Student: The target is an ECF-subfamily RNA polymerase sigma-70 factor from Chitinophagaceae: MPPFWANNTKGTLLEQDNLMDERELLRKVSASDETAFTVLFNNYYPLLSTHVFRITRSMPETEEIVQDVFFKIWMSRESLFNVENFKPYLWVIAKNQALNSLKKKARERNNQKTWLKNEYKSVADTGDSQLIYHSLIDEAISKLPPQQQKVFLLSRREGLKQAEIAAQMDLTLSTIKKYIQLATEFISNYIRERYHLIIPPLLLASLFF

The starting minibinder is: PDPERERRAEERAERLERFVRESGGELSEAEKKYYRAAAELNRSTARYPLDAPGGAEYNARVILRVPR

In silico complex, binder last:
């Protein structure tokens, strides 16, 4: 069967069909169905490897992270029962592990104890990480200065282009671009510092388009 | 067939086992089992890259056989 990403013609119906089939697969895995786990692994390891490699730039580290991610998923498989969209769930876990690997390289080894403890807790506690992830973003947005909150809301919820936002707020386009930059940096840092999580770059970029 | 890959896997496994020994009073039995299983997974899959023929199937089977 060809990869659905290569044949994405009209994603709404195919995405719904994949989500329903995928939800059944996740429920089987949550009930310890080993064949279902093998299917899930084979379906996702190539895509996950590609995305993790973009962060690590190392095939050996990429393989280690992909293996660790699927091991975590299997060991905490009961949590999958409540997962509605596996790709965001998978990506949050994998990205955190990949970025923690980069932090470990850039920092001293003294954070390894904390990292290992948090890895297990994340596996044991995850059953609705999709909802938690969005909840953390909403919390961070609530801490933005009011003008930056307004830019985010107009961009994301109403779909206004930056020039339209500038006109509506009676500000320059340059000011709007600055607010977007500041808001993006704040959201990323707030979640990283408070929860030790790293928002996927594509999701972070998509907050404003 | 990559001696560096095998060395990295053994180093990771030893680090996980050391963490369990040094932090054992702070870890639950479930946490200890998790980290010991992760160490064994690193050792068991070191010779079989995911992109090698049969590598993905081998890695999945090793994960499935790890006791809870």
């Amino acid at each position: 069967m060809p990869p659905f990403w290569a044949n994405n013609t009209k994603g709404t119906l195919l995405e719904q069909d994949n989500l329903m089939d995928e939800r059944e697969l996740l429920r089987k895995v949550s009930a310890s169905d080993e064949t279902a786990f093998t299917v899930l692994f084979n379906n996702y390891y190539p895509l996950l490897s590609t995305h993790v490699f973009r962060i690590t730039r190392s095939m050996p580290e990429t393989e280690e992270i992909v293996q660790d991610v699927f091991f975590k998923i299997w060991m905490s498989r009961e949590s999958l029962f409540n997962v509605e969209n596996f790709k965001p769930y998978l990506w949050v876990i994998a990205k955190n592990q990949a970025l923690n690997s980069l932090k470990k390289k850039a920092r001293e080894r003294n954070n390894q104890k904390t990292w290992l403890k948090n890895e297990y807790k994340s596996v044991a506690d995850t059953g609705d990480s999709q909802l938690i992830y969005h909840s953390l973003i909403d919390e961070a947005i609530s801490k933005l200065p009011p003008q930056q909150q307004k830019v985010f809301l107009l961009s994301r919820r109403e779909g206004l282009k930056q020039a339209e936002i500038a006109a509506q707020m009676d500000l320059t386009l340059s000011t709007i671009k600055k607010y977007i930059q500041l808001a993006t940096e704040f959201i990323s840092n707030y979640i990283r510092e408070r929860y030790h999580l790293i928002i996927p770059p594509l999701l972070l970029a998509s907050l404003f388009f | 067939p990559d001696p560096e890959r095998e060395r990295r896997a053994e180093e990771r496994a030893e680090r996980l086992e050391r963490f369990v020994r040094e932090s054992g009073g702070e870890l639950s039995e479930a946490e200890k089992k998790y980290y010991r299983a992760a160490a064994e997974l690193n050792r068991s899959t070191a010779r079989y890259p995911l992109d090698a023929p049969g590598g993905a199937e081998y890695n999945a089977r090793v994960i499935l056989r790890v006791p809870r």

All structures and effects here are computational predictions, assessed at the interface rather than measured.

What does Ala56Pro + Asn59Leu do in the binder's third helix?

Tutor: It is expected to enhance affinity greatly, and becomes the running best. Pro56 keeps alanine's contacts with target Phe41 and Tyr45 and adds Phe4. Leu59 still lies against target Phe41 and Gln67, while binder Asn42 takes over the hydrogen bond to Gln67. Binder Leu50 and Ile63 lose some packing. More nonpolar surface probably suits this aromatic patch, though neither substitution is tested alone.

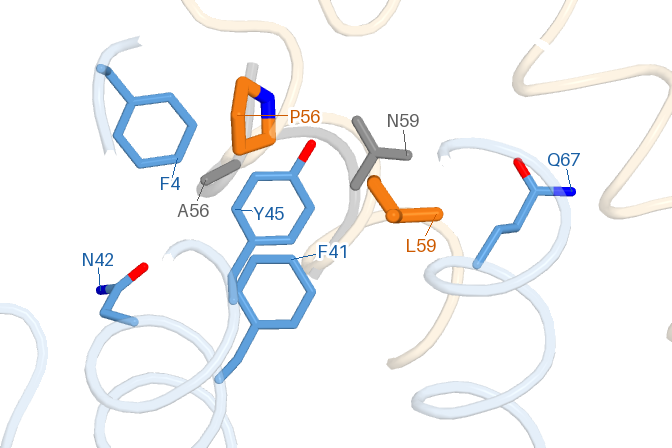
Ala56Pro + Asn59Leu, with old side chains gray, new ones orange, and target residues including Phe41, Tyr45 and Gln67 blue. Here and below, any dashes link polar atoms that lie close in one sampled model; some don't hold up in repeat predictions, and the text doesn't count them.

Student: What about Leu16Tyr in the first helix?

Tutor: That is predicted to destabilize the complex, so leucine stays. Leu16 has no steady partner, whereas tyrosine hydrogen-bonds to target Asp68. The added bond does not explain the loss.

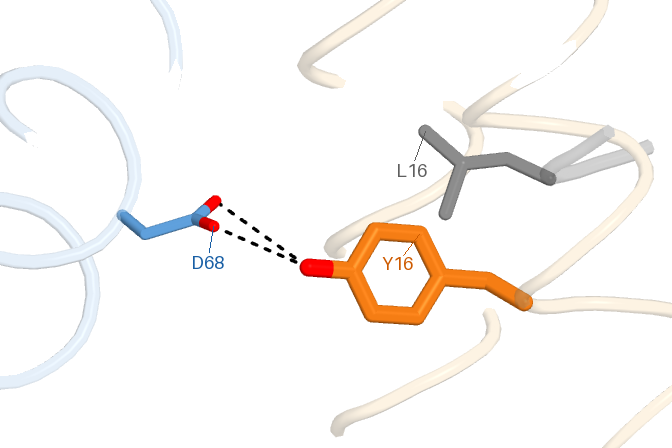
Leu16Tyr beside target Asp68.

Student: And Ala30Arg + Asp51Ser?

Tutor: This pair is predicted to stabilize the complex greatly and is carried forward. In the binder's loop, Asp51 sits near target Glu63, another negative charge, whereas serine hydrogen-bonds to it. Binder Leu50 also regains target Val66. In the second helix, Arg30 grazes target residues including Met75 and Glu78, where alanine has no steady contact. Relief of repulsion is plausible, but either substitution could contribute.

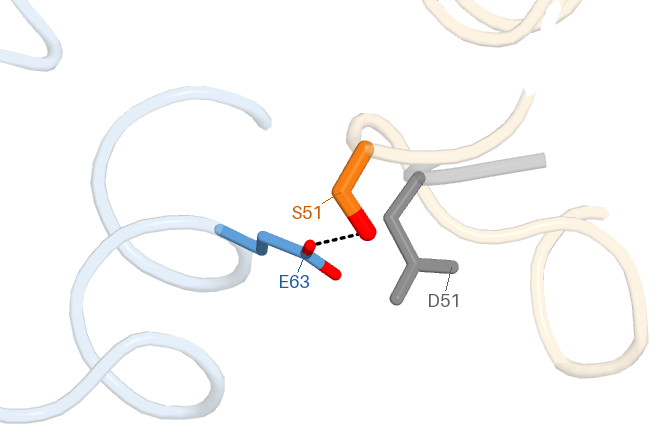
Asp51Ser beside target Glu63.

Student: How does Ala37Phe fare in the second helix?

Tutor: It is expected to reduce affinity sharply and is dropped. Both side chains rest against target Phe71, so the ring gains no new partner. The space may fit only something small.

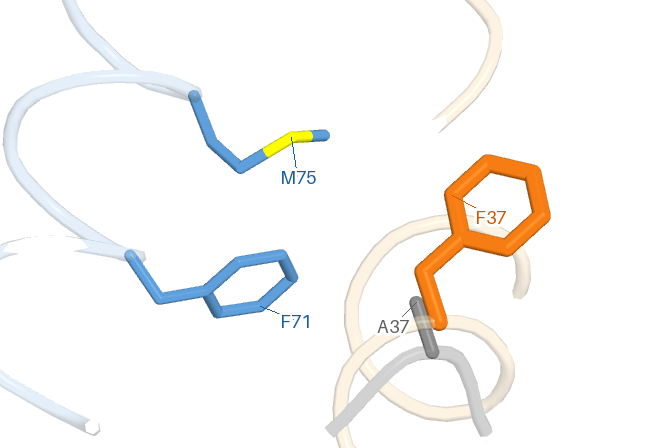
Ala37Phe with target Phe71 and Met75.

Student: What happens with Arg5Lys + Ala37Met?

Tutor: Strong destabilization is predicted, and the running best stands. There, binder Arg5 in the first helix forms a salt bridge with target Glu63, and Ala37 meets target Phe71. The variant cannot be placed reliably, so its contacts are unknown. Crowding at position 37 would fit the previous step, but the lysine may matter too.

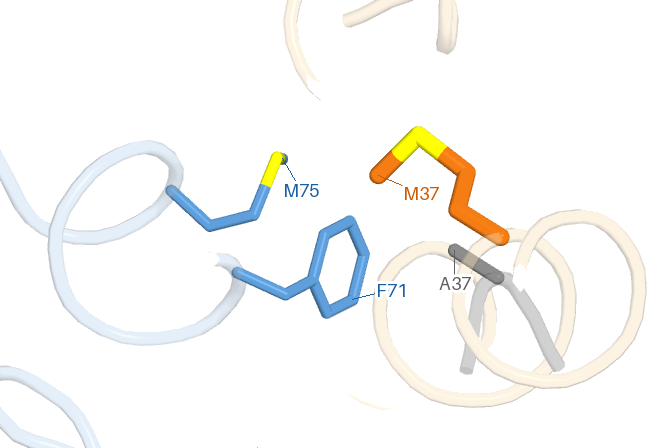
Ala37Met with target Phe71 and Met75.

Student: And Leu16Phe + Leu50Lys?

Tutor: Expected affinity falls steeply, so neither is kept. Leu16 has no steady contact to lose, but Leu50, in the loop, nestles against target Glu63 and Val66. No trustworthy arrangement emerges for the variant. A charge may be unwelcome beside that valine, although an aromatic residue at 16 is already unfavorable alone.

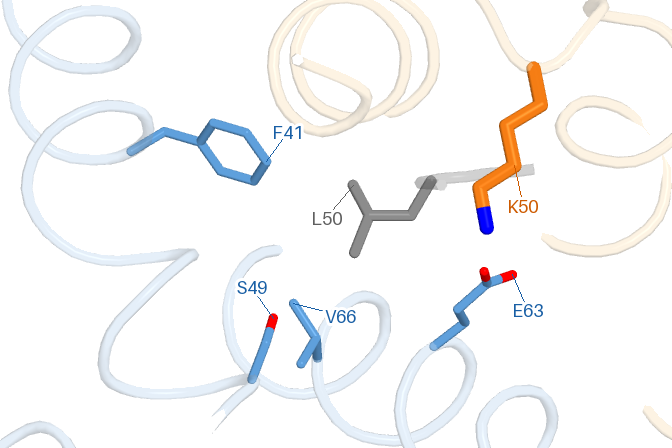
Leu50Lys laid onto the earlier design's pose, with target Phe41, Ser49, Glu63 and Val66.

Student: What does Arg12Leu + Leu50Pro do?

Tutor: It is predicted to destabilize the complex severely and is discarded. How it would dock is uncertain. Leucine cannot reproduce the salt bridges from Arg12, in the first helix, to target Glu64 and Asp68, and proline may distort the loop that meets target Val66. Either could be responsible.

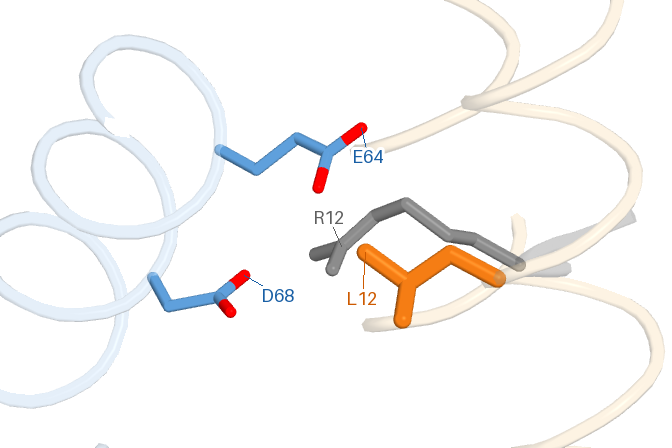
Arg12Leu laid onto the earlier design's pose, with target Glu64 and Asp68.

Student: How about Arg15Asn + Glu31Tyr?

Tutor: This step is expected to reduce affinity and is set aside. Arg15 in the first helix and Glu31 in the second form salt bridges with target Glu108 and Arg192, respectively. Asn15 has no steady partner, and Tyr31 only brushes target Leu207. The binder shifts, bringing its loop against target Phe4, which apparently does not make up for the lost charge pairs.

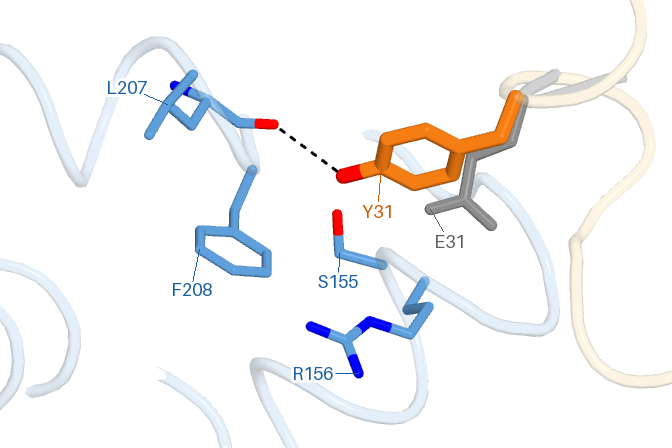
Glu31Tyr with target Ser155, Arg156, Leu207 and Phe208, the old binder laid onto the new pose.

Student: And Val62Ala in the third helix?

Tutor: It is predicted to stabilize the complex and joins the running best. Neither side chain touches the target steadily, so the contacts leave this gain unexplained.

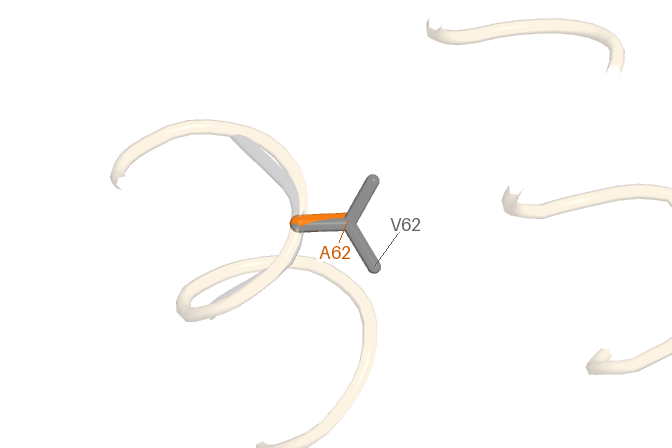
Val62Ala, with no target residue close enough to draw.

Student: What comes of Ser51Asp + Leu64Ala?

Tutor: Predicted affinity is about the same, and the running best stays. Position 51 loses its hydrogen bond to target Glu63. In the third helix, Ala64 keeps target Glu34 and Trp74 but loses Phe37. New contacts may compensate: binder Ala60 meets target Thr38, and the binder's backbone at 63 and 66 hydrogen-bonds to target Trp74. This cautions against crediting serine alone for the earlier gain.

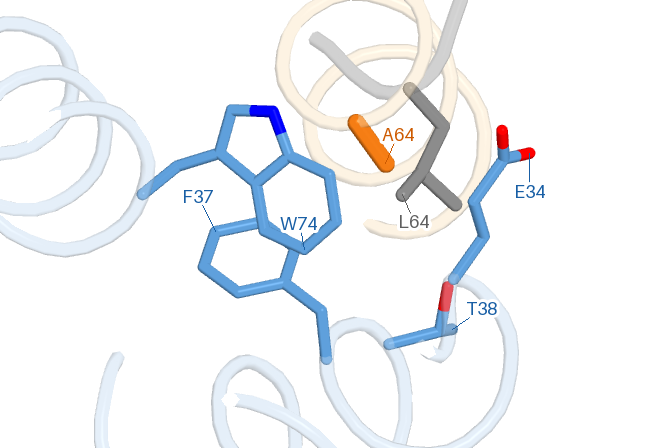
Leu64Ala with target Glu34, Phe37, Thr38 and Trp74.

Student: And Pro56Phe + Ala60Leu?

Tutor: The pair is expected to reduce affinity greatly and is not adopted. Pro56 at this point touches target Tyr45, and phenylalanine adds target Phe41 and Asn42. One helical turn along, Leu60 adds target Phe37 and Thr38 to alanine's contact with Phe41. Binder Arg30 gains polar contacts, but the binder's own Asn42 loses its hydrogen bond to target Gln67. The extra bulk may keep the helix from seating properly, despite touching more residues.

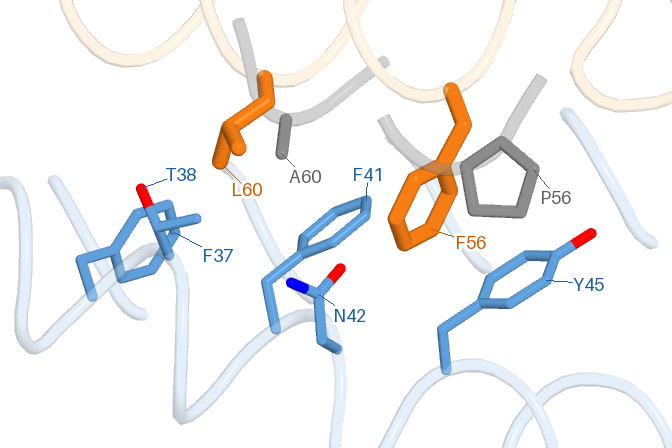
Pro56Phe + Ala60Leu with target Phe37, Thr38, Phe41, Asn42 and Tyr45.

Student: What about Tyr48Val + Pro67Ala?

Tutor: Enhanced affinity is expected, and both are carried forward. Loop position 48 has no steady contact either way. At the end of the third helix, proline skims target Met75, and alanine also skims Trp74. The benefit may be indirect: binder Arg30 now bonds to target Glu78 and the Met75 backbone, while binder Arg68 leaves the like-charged target Arg77 and pairs with Glu34.

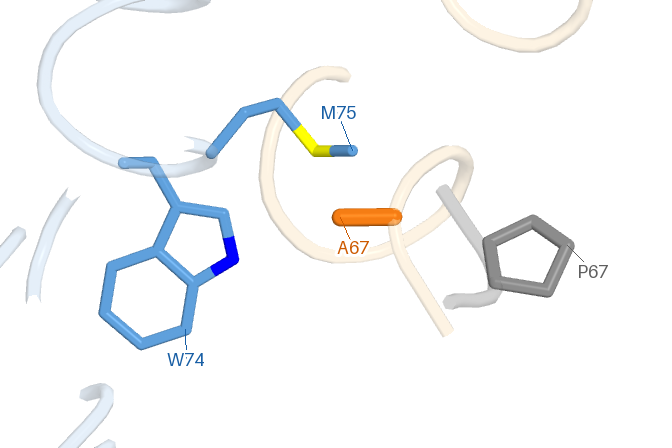
Pro67Ala with target Trp74 and Met75.

Student: How does Leu41Glu + Ile63Val do?

Tutor: The complex is predicted to be far less stable, so both are rejected. Leu41 in the second helix covers target Gln67 and Phe71, and Ile63 in the third sits among target Phe37, Phe70, Phe71 and Trp74. The variant has no dependable docking geometry. Burying a charge and shortening a central side chain could each be costly.

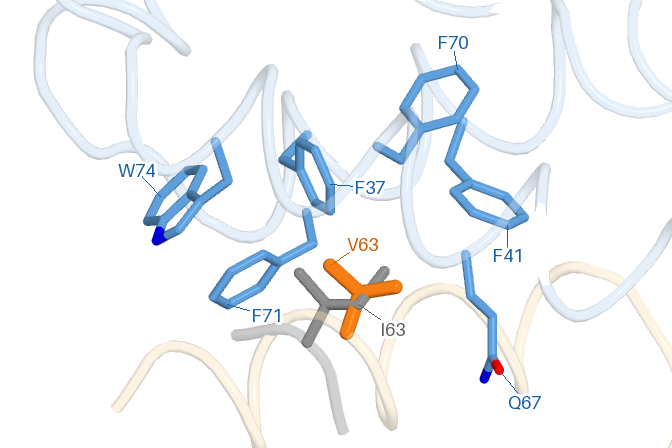
Ile63Val with target residues including Phe37, Phe70, Phe71 and Trp74.

Student: And Arg30Gln + Thr45Met, both in the second helix?

Tutor: Little change in affinity is expected, and the running best holds. Gln30 gives up arginine's bonds to target Met75 and Glu78 and just reaches Tyr120. Met45 replaces a hydrogen bond to target Gln67 with packing. New contacts from binder Tyr34 and Tyr35 to target Val123 and Tyr120 may offset the losses.

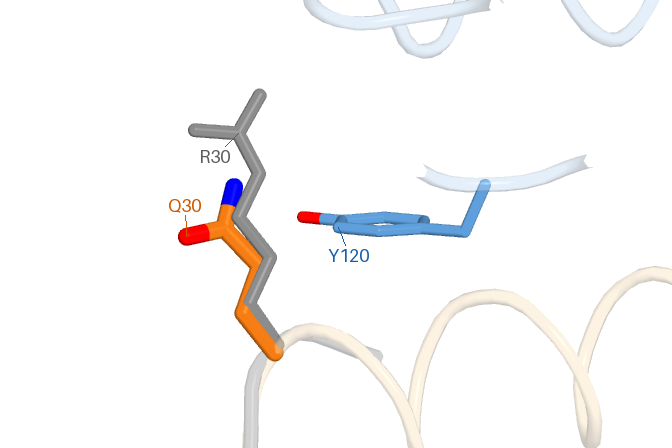
Arg30Gln with target Tyr120, the old binder laid onto the new pose.

Student: What does Leu50His + Leu59Tyr do?

Tutor: It is predicted to destabilize the complex strongly, so both leucines remain. His50 trades target Val66 for Met59 and hydrogen-bonds to Glu63. Tyr59 keeps target Phe41 but loses Gln67, which also loses its bond to binder Asn42 while gaining packing from binder Thr45. Larger, more polar rings may fit these sites poorly, though their effects cannot be separated.

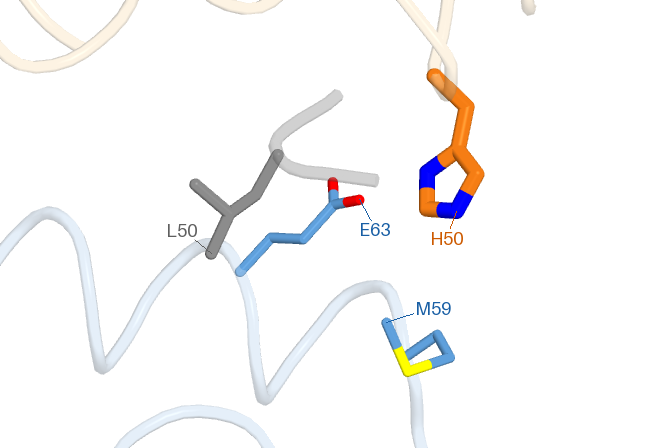
Leu50His with target Met59 and Glu63, the old binder laid onto the new pose.

Student: And Glu31Asp + Pro56Thr?

Tutor: Predicted stability is essentially unchanged, and neither is retained. Position 31 now has no steady partner with either acid. Threonine, like proline in the running best, lies against target Phe41 and Tyr45, suggesting that another compact residue can serve. Binder Arg30 loses its hydrogen bond to target Met75 without evident cost.

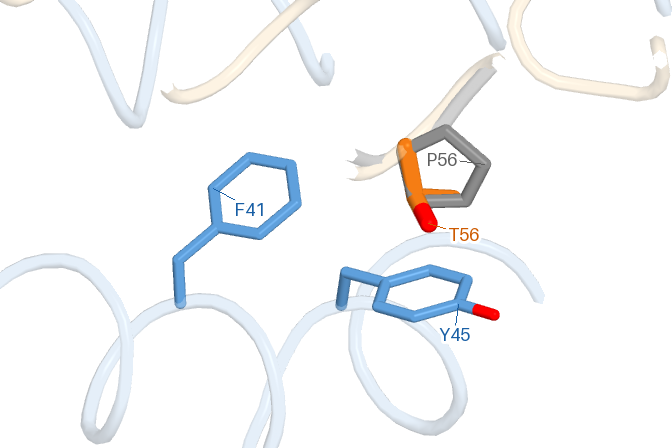
Pro56Thr with target Phe41 and Tyr45.

Student: What about Arg8Ile in the first helix?

Tutor: It is expected to leave affinity roughly level, so arginine stays. Isoleucine loses the salt bridge to target Glu64 and finds no steady partner, and binder Arg12 nears the like-charged target Lys104. Packing of binder Phe19 and Tyr35 against target Lys117 and Tyr120 may balance this.

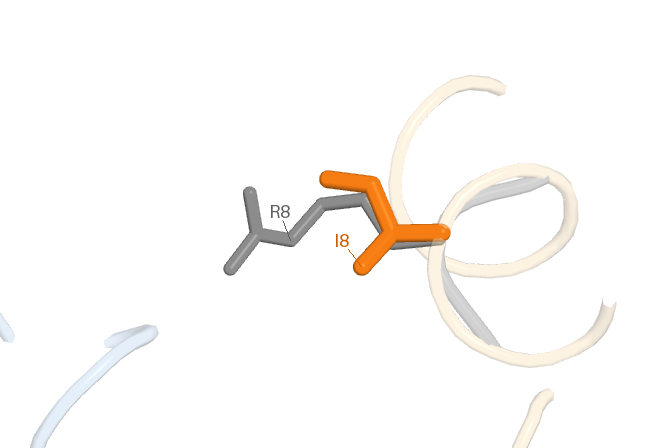
Arg8Ile, the old binder laid onto the new pose, with no target residue close enough to draw.

Student: Which design comes out best overall?

Tutor: The one carrying Ala30Arg + Tyr48Val + Asp51Ser + Ala56Pro + Asn59Leu + Val62Ala + Pro67Ala. Its interface is confidently modelled, and its affinity is expected to be far above that of the start: PDPERERRAEERAERLERFVRESGGELSEREKKYYRAAAELNRSTARVPLSAPGGPEYLARAILRVAR

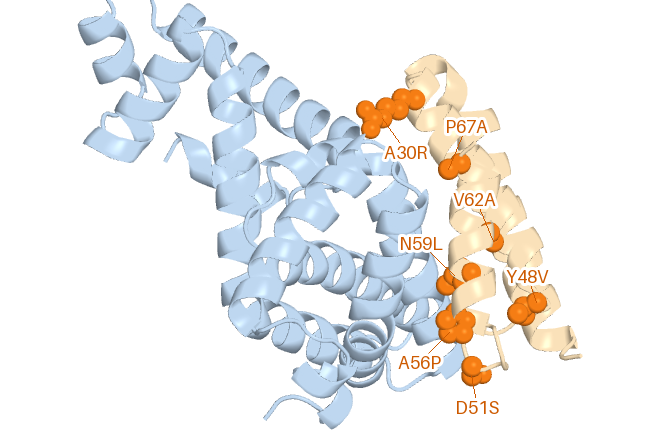
The final complex, with the target pale blue, the binder pale orange, and side chains that differ from the start as orange spheres.

Student: So what does this target want from a binder?

Tutor: The predictions favor closely fitted nonpolar side chains against its aromatic surface. Binder Tyr34, Ala37, Ala38, Leu41 and Val66 surround target Phe71, while binder Ile63 and Leu64 meet target Phe37 and Trp74. Target Phe41 takes a compact residue at binder position 56, leucine at 59 and alanine at 60, and binder Leu50 covers target Val66.

Around that core, they favor hydrogen bonds from binder Asn42 and Thr45 to target Gln67, and arginines at 5, 8, 12, 30 and 68 facing the target's acidic residues, although 8, 30 and 45 appear replaceable. They disfavor bulk at 37 and tyrosine at 16. From paired substitutions only, they also warn against enlarging 56 and 60 together, replacing Leu50, or combining a charge at 41 with a shorter residue at 63.